User: My target is an acylphosphatase from Natronosporangium hydrolyticum: MGWSQVDIDRVGDLTAHLAVSGHVQGVGFRRWFARAAGALGVTGWVRNEDSGDVTALLSGDPLRVTLLVRMATAGPSKADVMQVVARPTESSPTSSFEVLDG

My starting binder is a nanobody: DVQLVESGGGLVQPGGSLRLSCAASGRTFGIYTMGWFRQAPGKEREFVVAISSDGSTKDAVSLEGRFTISRDNAKNTVYLQINSLRPEDTAVYYCASALSLFVRGEIPEDAYDYWGQGTLVTVSS

The two are predicted to dock like this:
């Protein structure tokens, strides 16, 4: 099936760095996020920071990466997310999604 | 990468209206939050209005609802409608894009990764 040139932007994976602030540590955020990433086929990692933020690297299909960013704005039920900053970054392919000990 | 080109600026009379366009190319337009910023002579750049990929919008309260954003994903274009133009609206208007989404506040200006070169709006008296 053919697509118009207007519907085709740059094909390929999107890699983005994510920073999540708020009451986001000690609430199951990293494991919840890793489960969501796995379900979407997104690779990378998630980590707690000393600042209290949760950070992540997300790599995969642009629409699925963006959906995962949207999920992070809500977080798991015990989280209180105040801000999510996502930035495109140089690709760093991985075969899986990892929870890193922060 | 995303390339952004603004157009539609020009000289207008007070009380008039103007529609600016921002044409985007490159990576999938529909995943980005699109925003308009402006910089008046001698002032710092300031937020005007933005529209997320899901269509939700956020505007600067001080602009009294005179600025309306819309997007047309089929044309990879975002628009800024400016009504009831005043001399203080004279500025260079910039289109910008970000992967971030709104949560409680505005997306920080430094989280917009791609910027156009701007289009000048001059409101005469």

Where do they meet?

Advisor: Every structure and outcome here is predicted, with no measurements behind it. Numbering runs sequentially along each chain, not by an antibody scheme. The site centres on a target helix carrying T66, V69, R70 and T73, and a strand running from M82 to P88. The binder's CDR3 loop makes most of the contacts, with help from CDR1.

User: The first trial changes F to P at position 102 and D to F at position 113. F102 grazes target T73, while D113 forms a salt bridge with target R87 and rests on P88. True or false: the pair is predicted to cost some binding.

Advisor: True, predicted binding drops. P102 has no steady contact, and F113 keeps only target P88, while binder D110 takes over the bridge. Either the lost charge or proline's constraint on the backbone could be responsible.

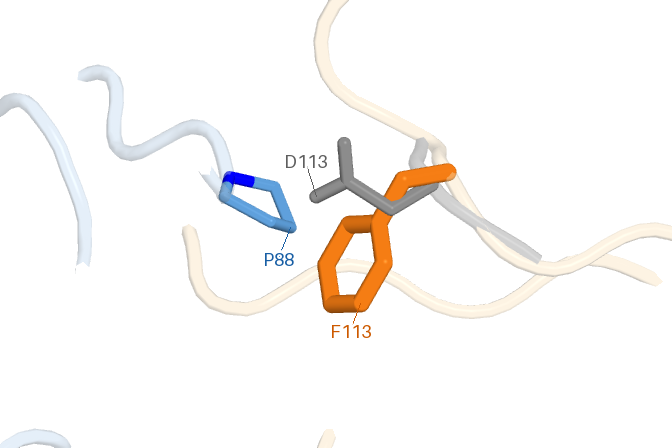
D to F at position 113 beside target P88, with the old binder overlaid on the new pose, the old side chain gray, the new one orange and the target blue. Only one of the repeated predictions is pictured each time, with dashes for its possible hydrogen bonds; the text goes by what most predictions agree on, which may be fewer bonds.

User: Take R to K at position 104, where arginine pairs with target D80 and lies against M82. Is the modelled binder stronger or weaker?

Advisor: Weaker. Lysine keeps both contacts and adds a hydrogen bond to the backbone of target V81, so the contacts don't explain the loss.

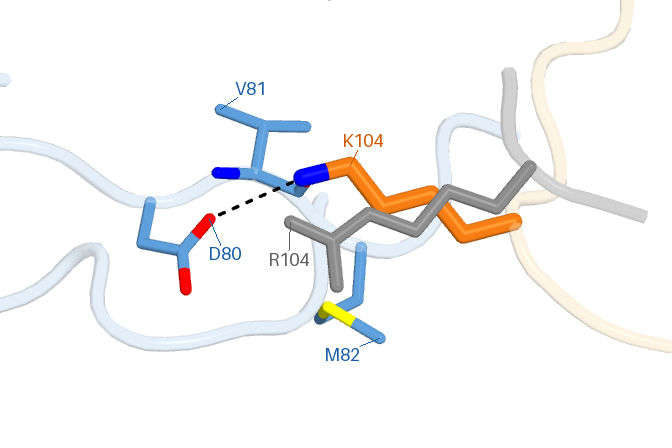
R to K at position 104, with target D80, V81 and M82.

User: Binder S100 touches target V85 and hydrogen-bonds to the A86 backbone. Identify the impact of S to F at position 100 with D to Y at position 113, the partner of target R87.

Advisor: Predicted binding strength falls sharply. F100 takes over target V69, R70 and T73 from binder L101, and Y113 touches target R87 without a salt bridge. Both the displacement and the missing charge may matter.

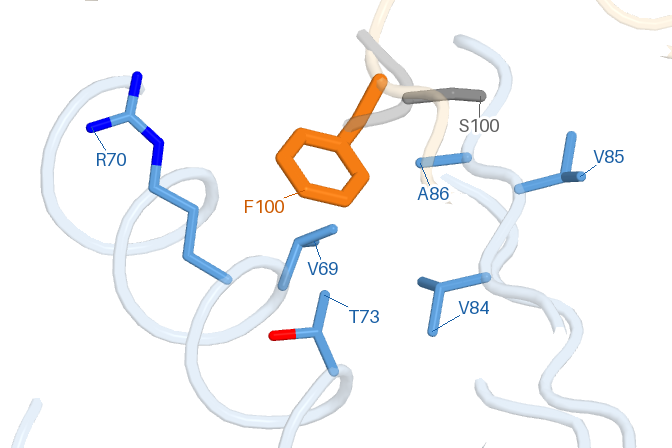
S to F at position 100, with target V69, R70, T73 and V84 to A86.

User: Binder S53, in CDR2, only brushes target R70. Would ordering S to N at position 53 give me a better binder?

Advisor: No, it is predicted to be far worse. Asparagine still only brushes that arginine, while binder V103 loses target V84 and binder P108 loses target Q83. Nothing local explains those losses.

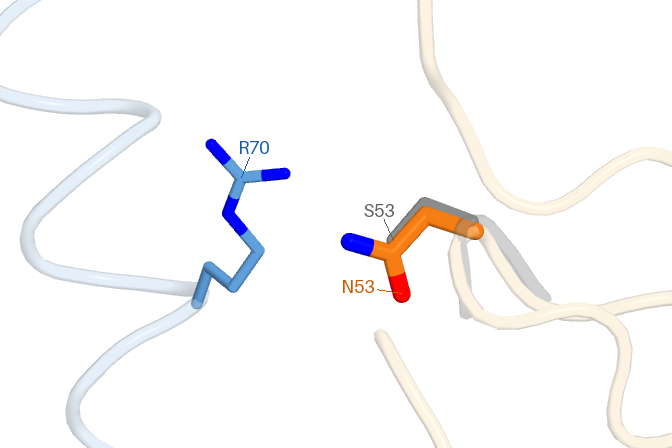
S to N at position 53 near target R70, with the old binder overlaid on the new pose.

User: What does R to L at position 104 do to the complex, given the arginine's bridge to target D80?

Advisor: It greatly weakens the predicted complex, leaving no reliable pose. Leucine cannot form the bridge, and since lysine also falls short, arginine's shape probably matters alongside its charge.

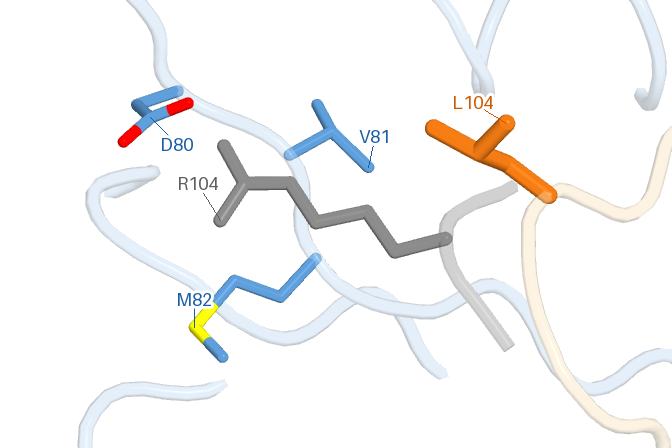
R to L at position 104, overlaid on the earlier pose, with target D80, V81 and M82.

User: Binder R27 hydrogen-bonds to the backbone of target D13, near the like-charged R10, and binder S100 lies on the target strand. True or false: R to L at position 27 with S to W at position 100 costs predicted binding.

Advisor: True, a great deal. L27 makes no lasting contact, and W100 displaces binder L101 from the helix, as phenylalanine does. That repetition suggests trouble with bulk at 100, though neither change is isolated here.

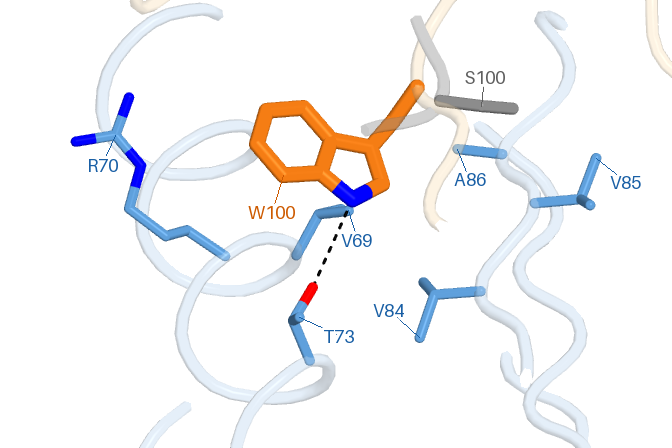
S to W at position 100, with target V69, R70, T73 and V84 to A86.

User: Binder I107, in CDR3, has no steady target contact. Does I to P at position 107 make a stronger or weaker binder?

Advisor: A much weaker one in the prediction, with no dependable pose. Proline restricts the backbone and removes an amide hydrogen, which may distort the loop.

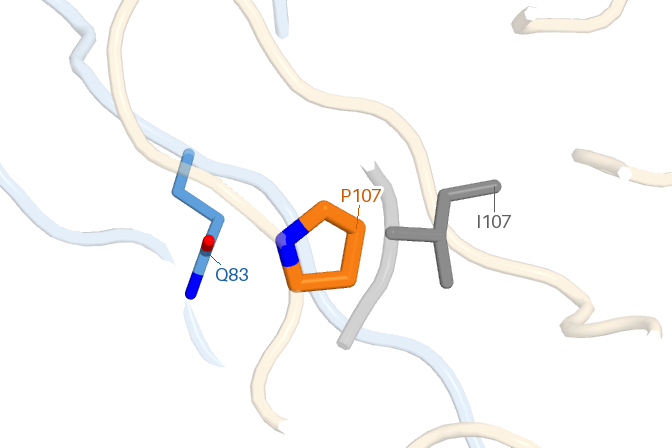
I to P at position 107, with target Q83.

User: Binder L99 nestles against target L14, A86 and P88. Identify the impact of L to A at position 99.

Advisor: Computed binding strength decreases steeply, and the pose becomes uncertain. Alanine is probably too short to cover this hydrophobic patch.

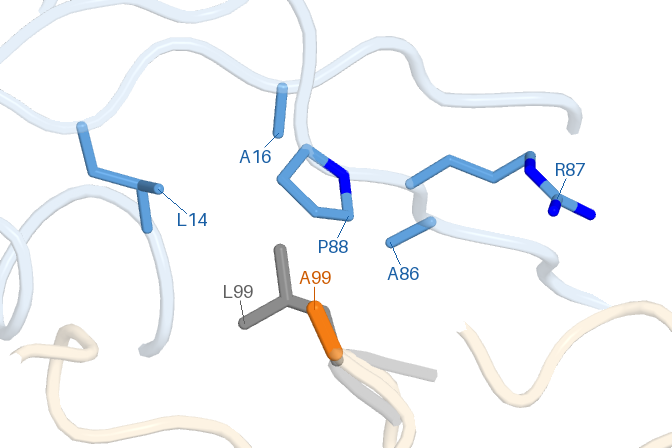
L to A at position 99, overlaid on the earlier pose, with target L14, A16 and A86 to P88.

User: Binder V103 fits between target T73 and residues V81 to V84. Would V to W at position 103 give me a better binder?

Advisor: No, a far worse one is expected. Of those contacts, tryptophan keeps only Q83, and binder L101 also loses target T73. The space seems too tight for so large a ring.

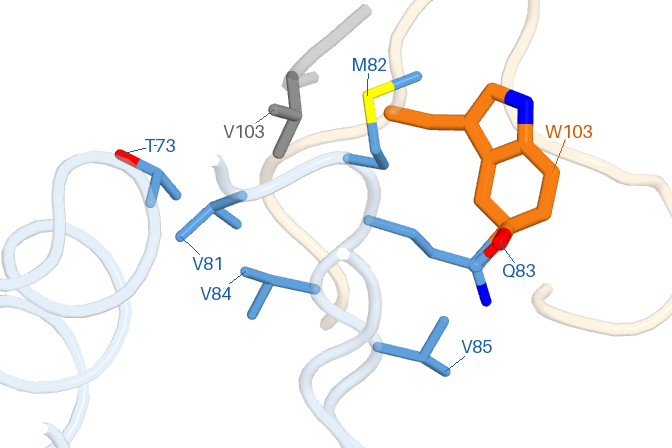
V to W at position 103, with target T73 and V81 to V85.

User: Binder G30 has no steady contact, and S53 grazes target R70. What does G to S at position 30 with S to N at position 53 do to the complex?

Advisor: It strengthens the predicted complex, so this pair replaces the start as the working design. N53 now hydrogen-bonds to target R70, S30 brushes target L63, and binder I31 gains target P62. Since N53 alone fares badly, S30 may help seat the loops, though it is not tried by itself.

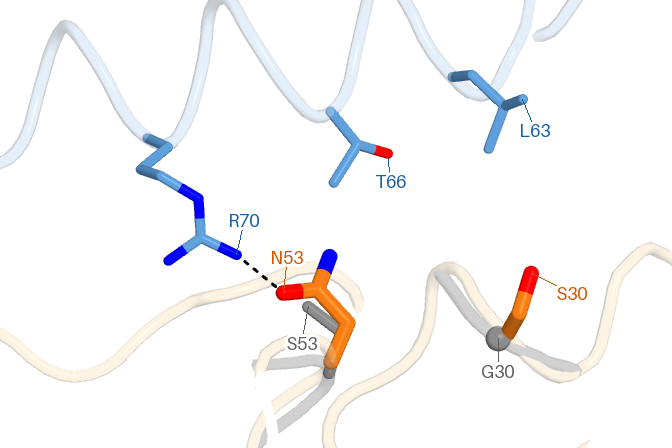
G to S at position 30 and S to N at position 53, with target L63, T66 and R70.

User: In this working design, D113 just rests on target P88. True or false: D to S at position 113 costs predicted binding.

Advisor: True. Serine keeps that contact, while binder P108 gains target V85 and binder D110 bridges to target R87. The contacts don't explain the drop, but less negative charge near that arginine might.

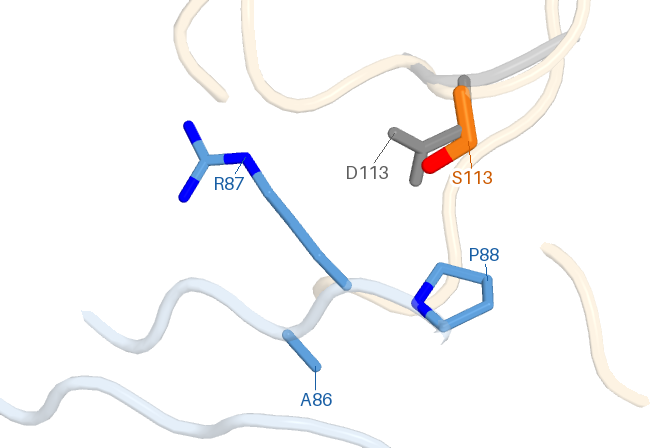
D to S at position 113, with target A86, R87 and P88.

User: Binder P108 leans on target Q83. Which describes P to S at position 108, stronger or weaker?

Advisor: Much weaker, as modelled. Serine holds no steady contact, and the loop probably misses proline's rigidity as well as its packing.

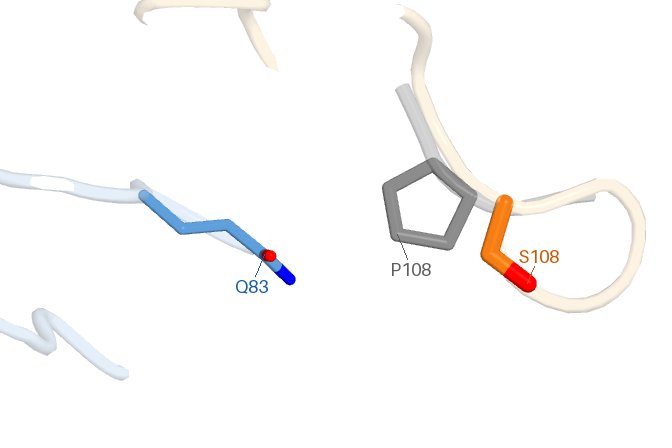
P to S at position 108, with target Q83.

User: Binder A98, early in CDR3, makes no lasting contact. Identify the impact of A to S at position 98.

Advisor: Predicted binding strength increases, and the change joins the working design. Serine only grazes target A86, but binder S100 and P108 gain packing against target V85, and binder D113 against target R87. The benefit may come from how the loop settles.

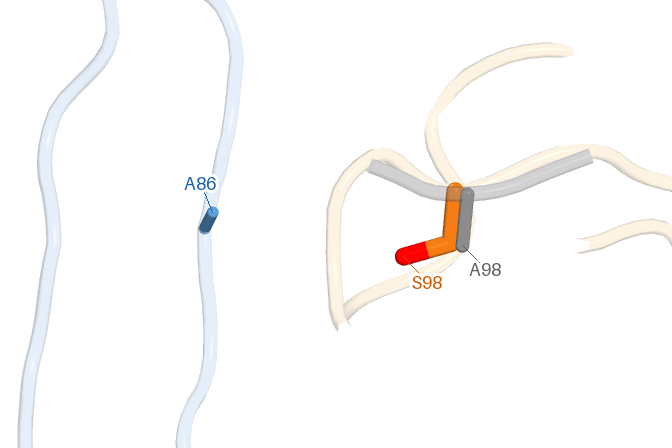
A to S at position 98, with target A86.

User: Binder T28 brushes target P62, and D113 now bridges to target R87 and touches P88. Would T to A at position 28 with D to V at position 113 give me a better binder?

Advisor: No, a worse one is predicted. A28 has no steady contact, and V113 keeps only target P88. The pose shifts: CDR3 gains backbone hydrogen bonds to the strand, but binder D54 loses a salt bridge to target R70, and binder L99 and V103 lose some packing. Removing the acid at 113 plausibly contributes.

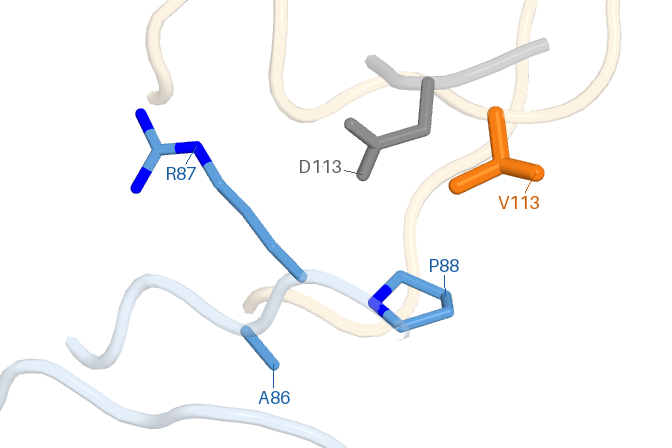
D to V at position 113, with target A86, R87 and P88.

User: What does the same T to A at position 28 do alongside I to S at position 31, where isoleucine sits against target T66?

Advisor: The pair weakens the modelled complex. A28 again lacks a steady contact, and S31 merely skims target T66 and R70. The same backbone bonds appear and binder D54 again loses its bridge, so the shared change at 28 may matter as well as the smaller side chain at 31.

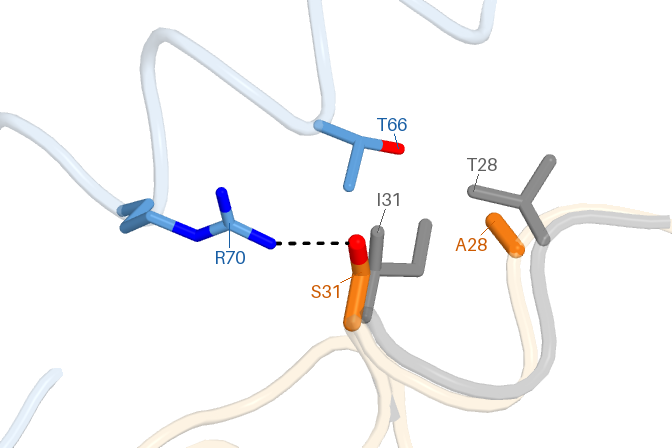
I to S at position 31 and T to A at position 28, with target T66 and R70 and the old binder overlaid on the new pose.

User: Binder S52, in CDR2, has no steady contact. True or false: S to D at position 52 costs predicted binding.

Advisor: False; it gains predicted binding and enters the working design. D52 forms a salt bridge with target R70, which likely outweighs binder P108 slipping off target V85.

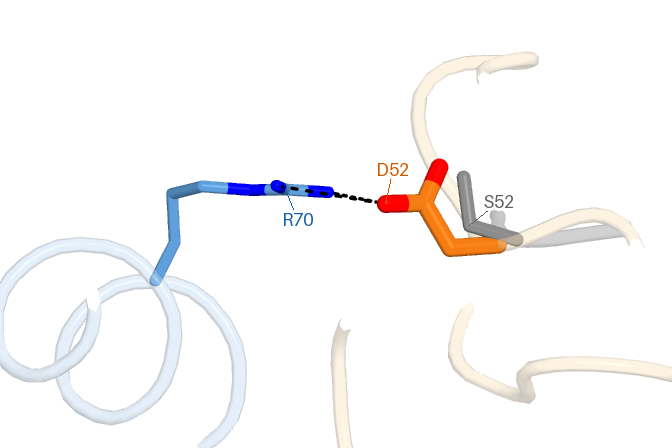
S to D at position 52, with target R70.

User: Binder S100 still touches target V85 and bonds to the A86 backbone. Is S to L at position 100 stronger or weaker?

Advisor: Far weaker by prediction, with no trustworthy pose. Together with the aromatic variants, this suggests the position needs a small side chain, perhaps with serine's hydroxyl.

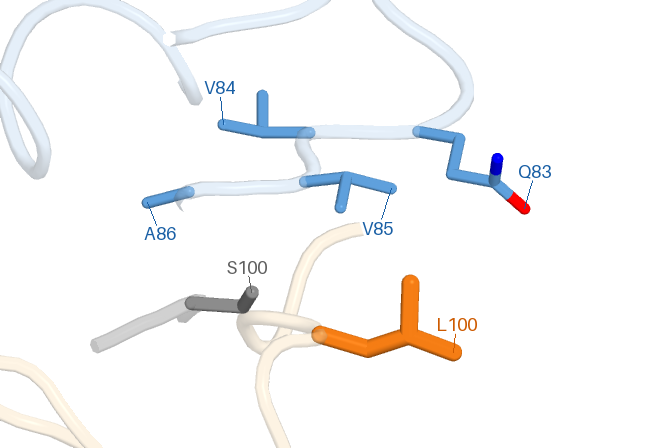
S to L at position 100, with target Q83 to A86.

User: Binder R27 bonds to the target's D13 backbone and touches L14, while binder L101 lies against target V69 and R70. Identify the impact of R to V at position 27 with L to T at position 101.

Advisor: Computed binding strength decreases. V27 has no steady contact, and T101 trades its packing for a hydrogen bond to target R70. Either shortened side chain could account for it.

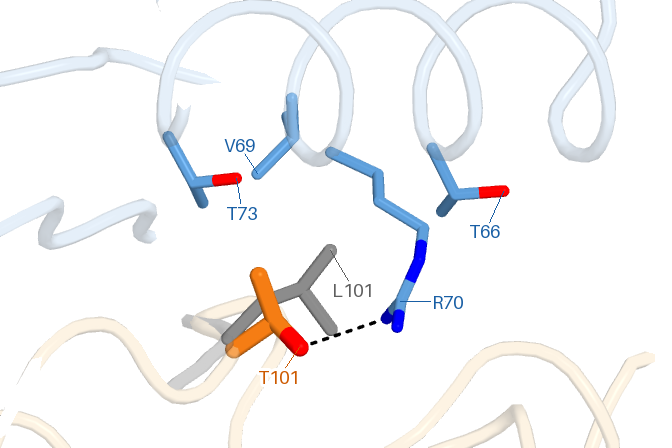
L to T at position 101, with target T66, V69, R70 and T73.

User: Which design comes out best overall?

Advisor: The working design, with this sequence: DVQLVESGGGLVQPGGSLRLSCAASGRTFSIYTMGWFRQAPGKEREFVVAIDNDGSTKDAVSLEGRFTISRDNAKNTVYLQINSLRPEDTAVYYCASSLSLFVRGEIPEDAYDYWGQGTLVTVSS

It carries G to S at position 30, S to D at position 52, S to N at position 53 and A to S at position 98. It is predicted to bind far better than the start, with a confidently modelled interface.

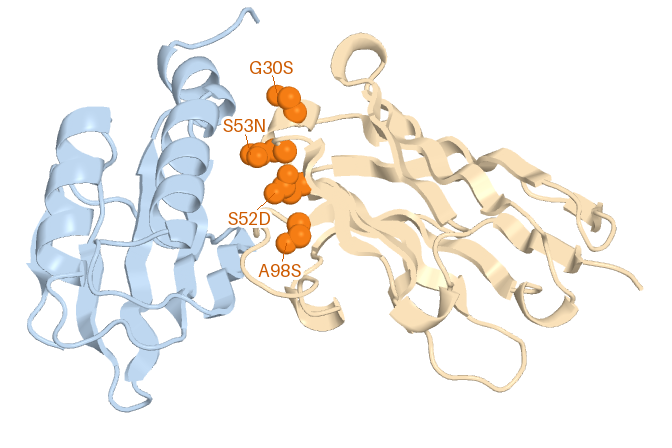
The final complex, with the target pale blue, the binder pale orange and the side chains that differ from the start as orange spheres.

User: What does this target want from a binder?

Advisor: The predictions favor a CDR3 closely fitted to the target's strand and helix: hydrophobic L99 and L101, small polar S98 and S100, compact V103 and rigid P108. Charge pairs flank that core, binder R104 with target D80 and binder D113 with target R87.

On the helix, they favor surrounding target R70 with the binder's acidic D52 and D54 and polar N53, the last seen to work only alongside S30. In CDR1, they lean toward keeping R27, T28 and I31, though that evidence comes from paired changes.

They disfavor bulk at binder positions 100 and 103, trimming L99, proline at 107, serine at 108, removing the acid at 113, and replacing R104, even with lysine.